# Tuning a minibinder against a TonB C-terminal domain-containing protein

The target is a TonB C-terminal domain-containing protein from Bacteroidota, and the sequence used here may be just one domain of it.

Target sequence: MMITLLKLGLKTKRNFLFSQIQRQTKRLIMLSLIMFLPSGLFAQTEPEFIQNWTPLEEAAFHFDVMYAVVKCNPVAKPVVLMNAFNEGGAHAKVGFKLAISDASGNKADVEIPLFSTKLGDMFIASCNSDDHAYLRFPVPAGIEAATMKIAITYTTGS

Starting minibinder, 66 residues: GREVDYELIKKLLDGMDKRGFTVKELGLIFKAFIIHPEFAEEVKNADLSDLSSEEFIEIVRERLAQ

Here is the predicted structure of the unmutated complex.
């Protein structure tokens, strides 16, 4: 910690430079780890992303909600994966009404039923786990997976 | 994007909650791990012992800006 080093009667410039070198070293290690992720190492086990993670508006209930549109394997039909983080919602149960539309004007509705939550809870759907499976659902019939968008309305319970 | 390692993210965020990050900061870290799944692996493999929570959040904000 740079403050502790300063209190040891140190020259501020040298302590600041030492902390900078340590930070740059850790950042360089972070960057070098990125360079060790060749495209083929994990490609055959990863879902195909049709749409990357896209944030939704969280305003009324202080939830961070995101969705992605994926094929969980090369022959699977597209699914929506959702995740959520409770940043300060006051309700013991929440749910989502999802109005889905695509670029061709097709529309569908999906409802995520009420689930229990508290401050700091994390909810992650995935292709390979049944954890939070209610946040994984097929792209509705007739909806274009590549152009679909979601509008969210929250529901609440006790 | 890339597949998200949800068990790793849960483990990392539990550890960060113990370091005294605020709920808003945990939300930013969560978002960074979801949008940039490789970042969670980088954090798992990094020695963060000398990095303050303020310094780590700046790294998170930089990653989110990418």
């Amino acid at each position: 910690m740079m403050i502790t080093l300063l209190k040891l009667g140190l020259k501020t410039k040298r302590n600041f430079l030492f902390s900078q070198i340590q930070r740059q070293t850790k950042r360089l290690i972070m960057l070098s780890l990125i360079m060790f992720l060749p495209s083929g190492l994990f490609a055959q086990t990863e879902p195909e992303f049709i749409q990357n993670w896209t944030p939704l508006e969280e305003a009324a209930f202080h939830f961070d909600v995101m969705y992605a549109v994926v094929k969980c394997n090369p022959v699977a039909k597209p699914v929506v994966l959702m995740n959520a983080f409770n940043e300060g919602g006051a309700h013991a149960k929440v749910g989502f009404k999802l109005a889905i539309s695509d670029a061709s004007g097709n529309k569908a509705d999906v409802e995520i039923p009420l689930f229990s939550t508290k401050l700091g809870d994390m909810f992650i759907a995935s292709c390979n786990s049944d954890d939070h499976a209610y946040l994984r659902f097929p792209v509705p019939a007739g909806i274009e997976a590549a152009t679909m968008k979601i509008a969210i309305t929250y529901t609440t319970g006790s | 994007g890339r597949e998200v390692d949800y068990e790793l993210i849960k483990k990392l965020l539990d550890g960060m909650d113990k370091r005294g990050f605020t709920v808003k900061e945990l939300g930013l870290i969560f978002k960074a791990f979801i949008i940039h799944p490789e970042f969670a692996e980088e954090v798992k493999n990094a020695d963060l012992s000398d990095l303050s929570s303020e310094e780590f959040i700046e790294i998170v904000r930089e990653r989110l800006a990418q």

The site is a set of strands carrying the target's hydrophobic F49, M66, L81, F85, M122 and I124, with W53 and L119 in neighboring loops. Its acidic residues include E46, D64, E87 and D131. The binder meets this surface with its N-terminal loop and first two helices.

Every structure and outcome here is computed, and nothing is measured. Each step makes substitutions in the reference, meaning the best design so far, and is judged against it.

## Step 1: D17K

The binder's D17, in helix 1, has no stable contact with the target. Swapping it for lysine is predicted to be beneficial, and the variant becomes the reference.

The binder shifts, and K17 just grazes target G120. So light a contact explains little, though reversing the charge may suit a site with several acidic residues.

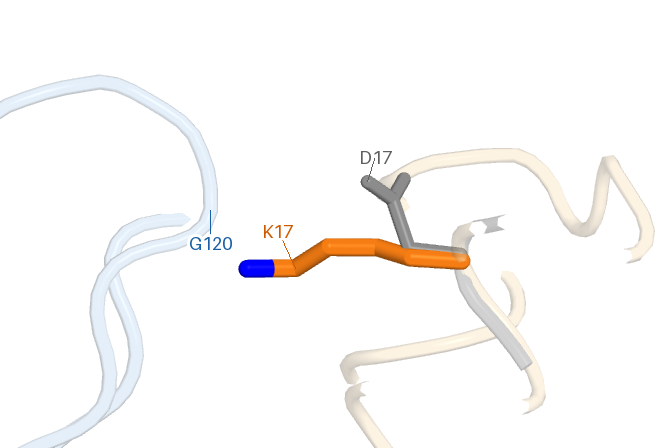
D17K near target G120, with the old side chain gray, the new one orange and target residues blue, as in all close-ups. Each close-up shows one of several predicted models, with close polar atoms joined by dashes; only those that persist from model to model count as bonds in the text.

## Step 2: V4F

V4, in the binder's N-terminal loop, rests against target W53. Phenylalanine here is predicted to be deleterious, so the reference stands.

The pose moves and F4 finds no lasting partner. The binder apparently gives up the valine's contact and gets nothing in return.

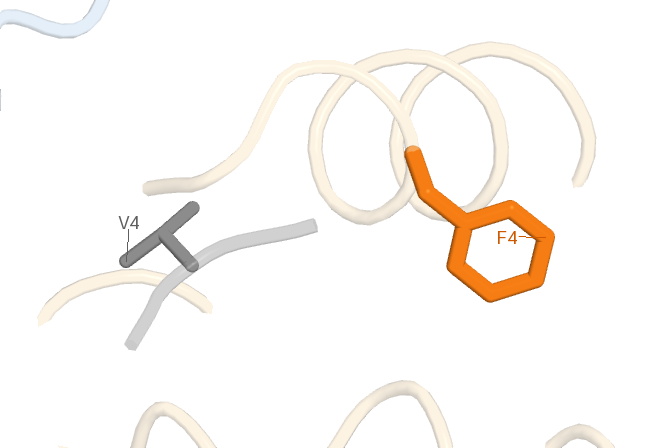
V4F, with the old binder overlaid on the new pose and no target residue near enough to draw.

## Step 3: V23R/V43F/E55F

V23, in helix 2, touches target E87 and L119, while V43 and E55, in helices 3 and 4, make no regular contact. The combination is predicted to be deleterious and is dropped.

The variant cannot be placed reliably on the target. Arginine may fit poorly beside target L119, or the new phenylalanines may disturb the binder's fold.

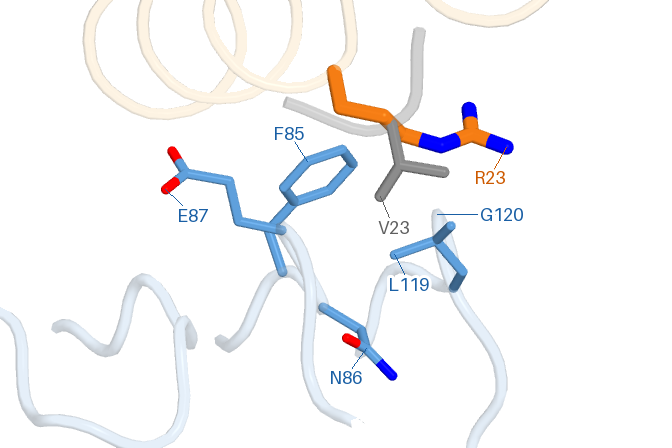
V23R alongside target F85, N86, E87, L119 and G120.

## Step 4: E3K/V4F/N45E

The binder's E3 brushes target E46 and F49, V4 lies on target W53, and N45, in helix 3, is off the interface. This trio is predicted to be strongly beneficial, and all three substitutions carry forward.

In a shifted pose, K3 lies against target E46, and F4 nestles among target F49, W53, I124 and S126. E45 makes no contact. The binder's Y6 gains a hydrogen bond to target D131, while K10 leaves target M122 and F30 leaves target M66.

Since V4F alone went the other way, context matters. Perhaps removing the negative charge near target E46 lets the loop settle and seat its ring, but N45E could also contribute.

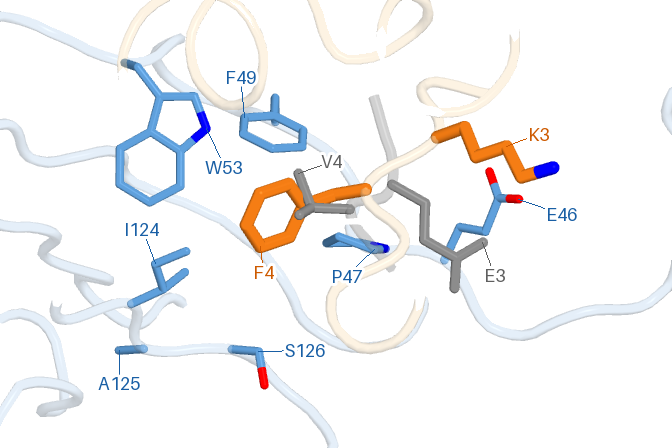
V4F and E3K with target E46, P47, F49, W53, I124, A125 and S126.

## Step 5: Y6F/M16L

Y6, in helix 1, touches target I124, S126 and S129 and hydrogen-bonds to target D131. M16, in the same helix, has no consistent contact. The pair is predicted to be strongly deleterious and is not kept.

F6 holds on to only target I124 and S126, and L16 stays off the interface. As the pose shifts, some contacts form, but F4 loses target I124 and I34 loses target N83. The missing hydrogen bond or altered packing within the binder could be responsible.

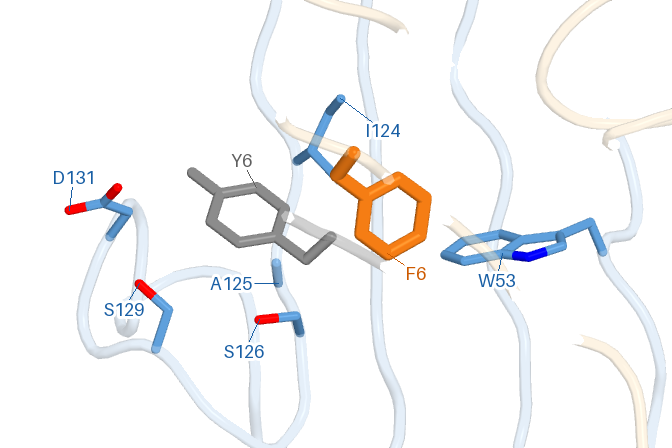
Y6F beside target W53, I124, A125, S126, S129 and D131.

## Step 6: Y6F/I35L

Y6, with its hydrogen bond to target D131, is replaced again, this time together with I35, which sits on target M66 from helix 2. The result is predicted to be beneficial and becomes the new reference.

F6 now reaches target W53, L81 and A125 as well as I124 and S126, while F4 lets go of I124. L35 keeps target M66. The ring seems to trade a polar contact for a more hydrophobic seat. The hydrogen bond is thus dispensable here, which casts suspicion on M16L in step 5, though neither step isolates Y6F.

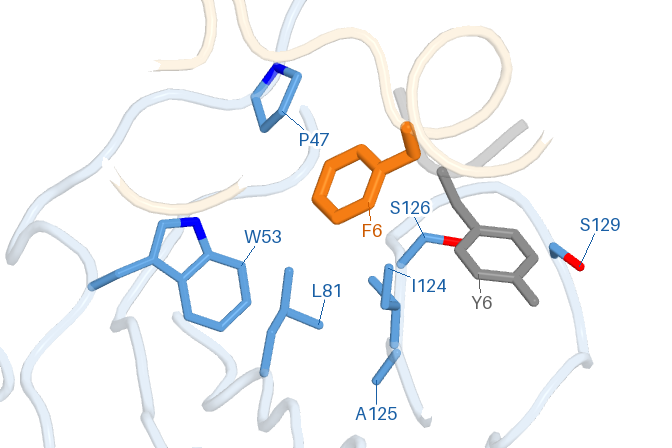
Y6F among target P47, W53, L81, I124, A125, S126 and S129.

## Step 7: R2S/L26A/E45K

The binder's R2 skims target P47, F49 and N52. L26, in helix 2, contacts target F85 and M122, and E45 is off the interface. Together the substitutions are predicted to be strongly deleterious, and the reference is unchanged.

No dependable pose emerges. Losing the leucine's hydrophobic bulk is a plausible cause, but this step cannot separate it from the other changes.

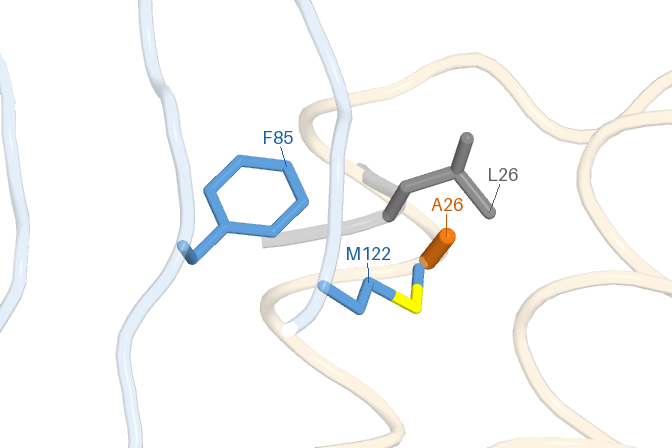
L26A with target F85 and M122, the variant overlaid on the earlier design's pose.

## Step 8: V23Q/E38M

V23 sits against target F85, E87 and L119, whereas E38, in helix 3, has no regular partner. This pair is predicted to be strongly deleterious and is discarded.

Again the binder's placement is uncertain. Both variants with a longer, polar residue at position 23 behave this way, suggesting a preference for a compact hydrophobe, although both carry other substitutions.

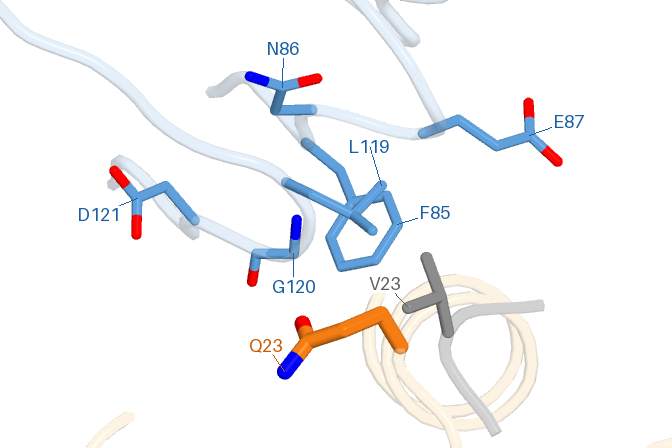
V23Q near target F85, N86, E87, L119, G120 and D121, the variant overlaid on the earlier design's pose.

## Step 9: K10Y/L13M

In helix 1, K10 touches target I124 and forms a salt bridge with target D131, and L13 rests on target M122. Changing both is predicted to be deleterious, so the reference stays.

Y10 contacts target M122 and I124 and hydrogen-bonds to target H132 and the I124 backbone. M13 keeps target M122. However, the D131 salt bridge is gone, F6 slips off target L81, and K17 and L26 leave target M122. The new contacts apparently do not repay those losses.

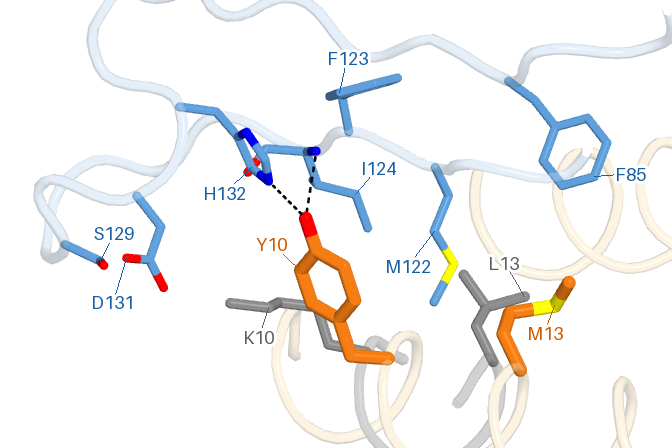
K10Y and L13M with target F85, M122, F123, I124, S129, D131 and H132.

## Step 10: R63W

R63, in helix 4, makes no lasting contact with the target. Tryptophan here is predicted to be neutral and is not adopted.

W63 finds no stable partner either, which probably explains the indifference, although a pose shift brings the binder's K31 against target D64.

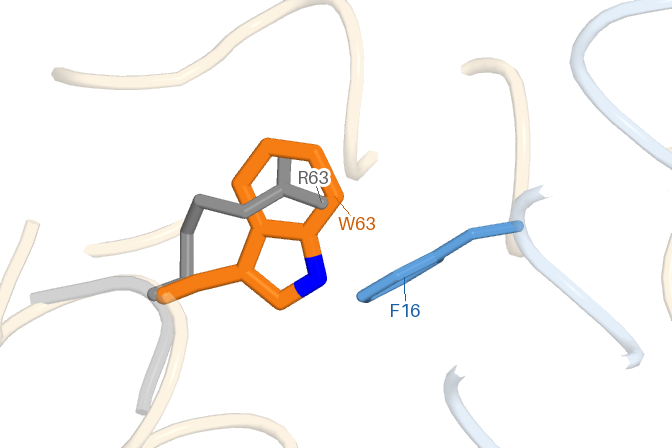
R63W with target F16.

## Step 11: G27V/L35I

In helix 2, G27 only just reaches target F85, and L35 lies on target M66. The prediction for this pair is strongly deleterious, and both original residues stay.

V27 meets target D64, F85 and E87, but I35 merely grazes target M66 and F6 loses target L81. Valine may wedge the helix away where glycine allowed a close approach, though the return to isoleucine could share the blame.

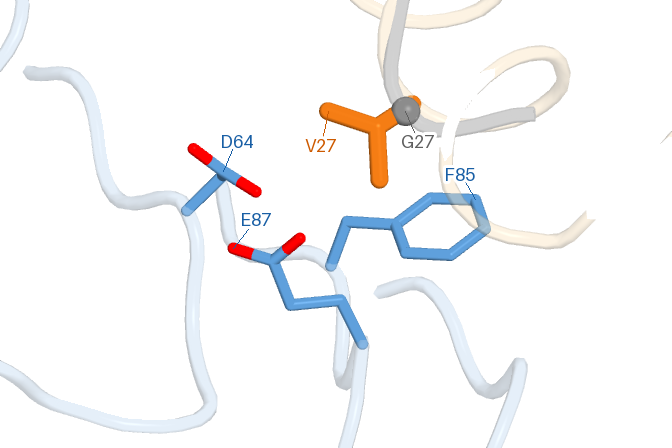
G27V against target D64, F85 and E87, with the old binder overlaid on the new pose.

## Step 12: F6G/K31E

F6 is surrounded by target W53, L81, I124, A125 and S126. K31, in helix 2, touches target M66 and forms a salt bridge with target D64. Replacing them is predicted to be strongly deleterious, and the variant is set aside.

G6 makes no stable contact, and E31, still on target M66, puts a negative charge beside target D64. Either the vacated hydrophobic seat or the repulsion could account for the result.

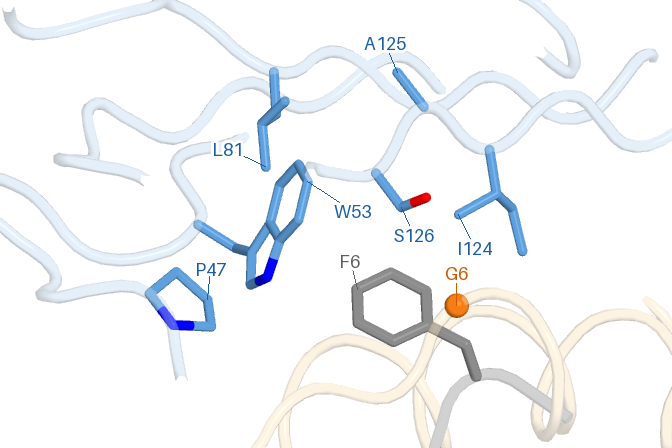
F6G with target P47, W53, L81, I124, A125 and S126.

## Step 13: F4M

The binder's F4 lies against target F49 and W53. Methionine alone is predicted to be strongly deleterious, so phenylalanine remains.

M4 only brushes target W53, and in the shifted pose F6 loses target L81 while L26 loses target M122. With the loop seated as it is here, a flexible chain seems a poor stand-in for a flat ring against aromatic partners.

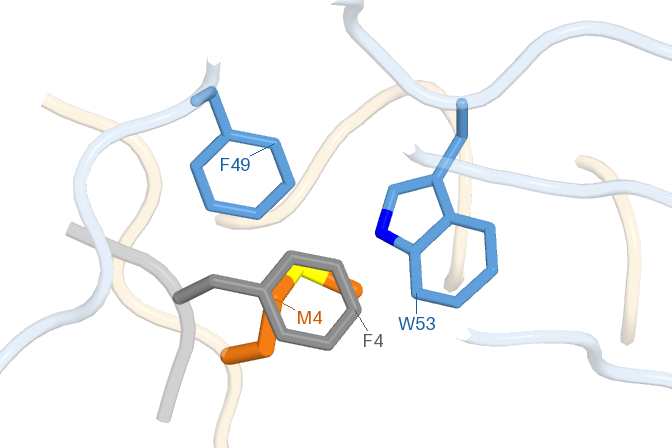
F4M beside target F49 and W53.

## Step 14: L26A

L26 bridges target F85 and M122. Trimming it to alanine, now with no other change, is predicted to be strongly deleterious, and the leucine is retained.

A26 still touches target F85 but no longer reaches M122. The pose shifts, bringing the binder's I59 onto target L8. Leucine's bulk probably fills the space between its two partners, and its loss may explain much of step 7.

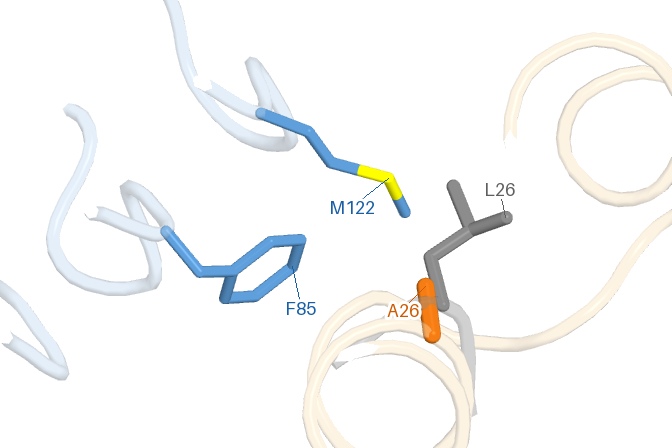
L26A with target F85 and M122.

## Step 15: L13M/L35K

The binder's L13 and L35 rest on target M122 and M66, respectively. This combination is predicted to be strongly deleterious and goes no further.

M13 keeps its partner, but K35 only skims target W53 and M66, and the binder's E7 ends up near the like-charged target D131. Lysine probably suits this hydrophobic patch poorly. Still, the losses at target L81 and M122 seen in step 9 recur, so L13M may contribute.

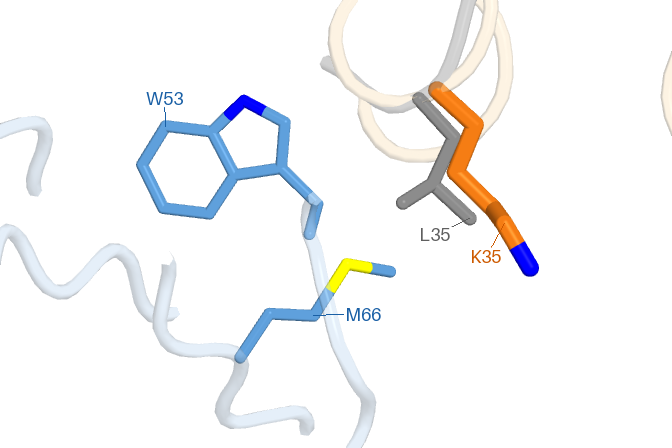
L35K near target W53 and M66, with the old binder overlaid on the new pose.

## Step 16: I34A

I34, in helix 2, contacts target W53, M66 and N83. Alanine is predicted to be strongly deleterious, leaving the reference as it is.

A34 keeps only target M66. It is likely too short to span this patch, and a new contact between L35 and target P55 does not compensate.

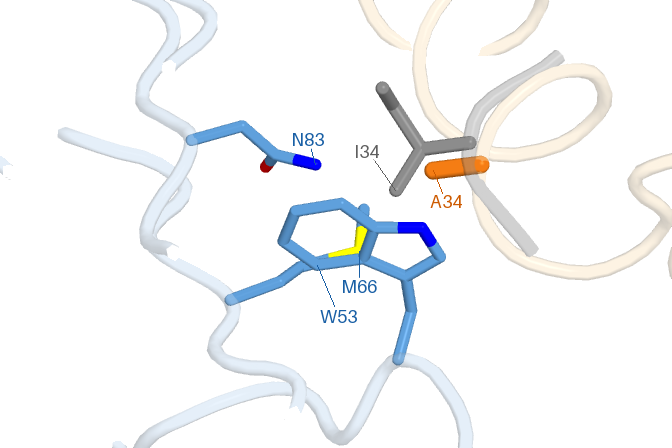
I34A with target W53, M66 and N83, the old binder overlaid on the new pose.

## The final design

The best design is the one from step 6, carrying E3K/V4F/Y6F/D17K/I35L/N45E. It is predicted to be a large improvement on the start, with a confidently modelled interface.

Final sequence: GRKFDFELIKKLLDGMKKRGFTVKELGLIFKAFILHPEFAEEVKEADLSDLSSEEFIEIVRERLAQ

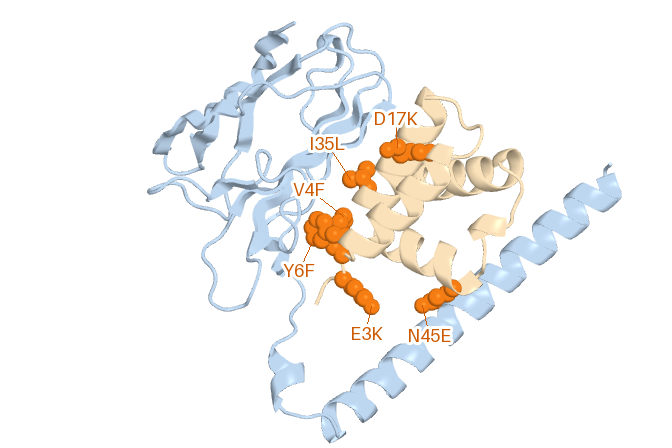
The final complex, with the target pale blue, the binder pale orange and side chains that differ from the start as orange spheres.

## What this target wants

The predictions favor broad hydrophobic coverage. Single substitutions give the clearest evidence: binder position 4 prefers phenylalanine to methionine against target F49 and W53, position 26 needs bulk between target F85 and M122, and position 34 needs it against target W53, M66 and N83. The ring at position 4 helps only in a suitable setting, here alongside K3 and E45.

Combined substitutions suggest an aromatic ring at position 6, a compact hydrophobe at 23, glycine at 27 and leucines at 13 and 35. The binder's F30 spans target F85, M122 and I124, but its role is untested by substitution.

Around this core, the predictions favor lysines, with the binder's K10 and K31 pairing with target D131 and D64, and K17 preferred to aspartate. They argue against shrinking the hydrophobic anchors, placing polar side chains on hydrophobic patches, or setting acids beside the target's own.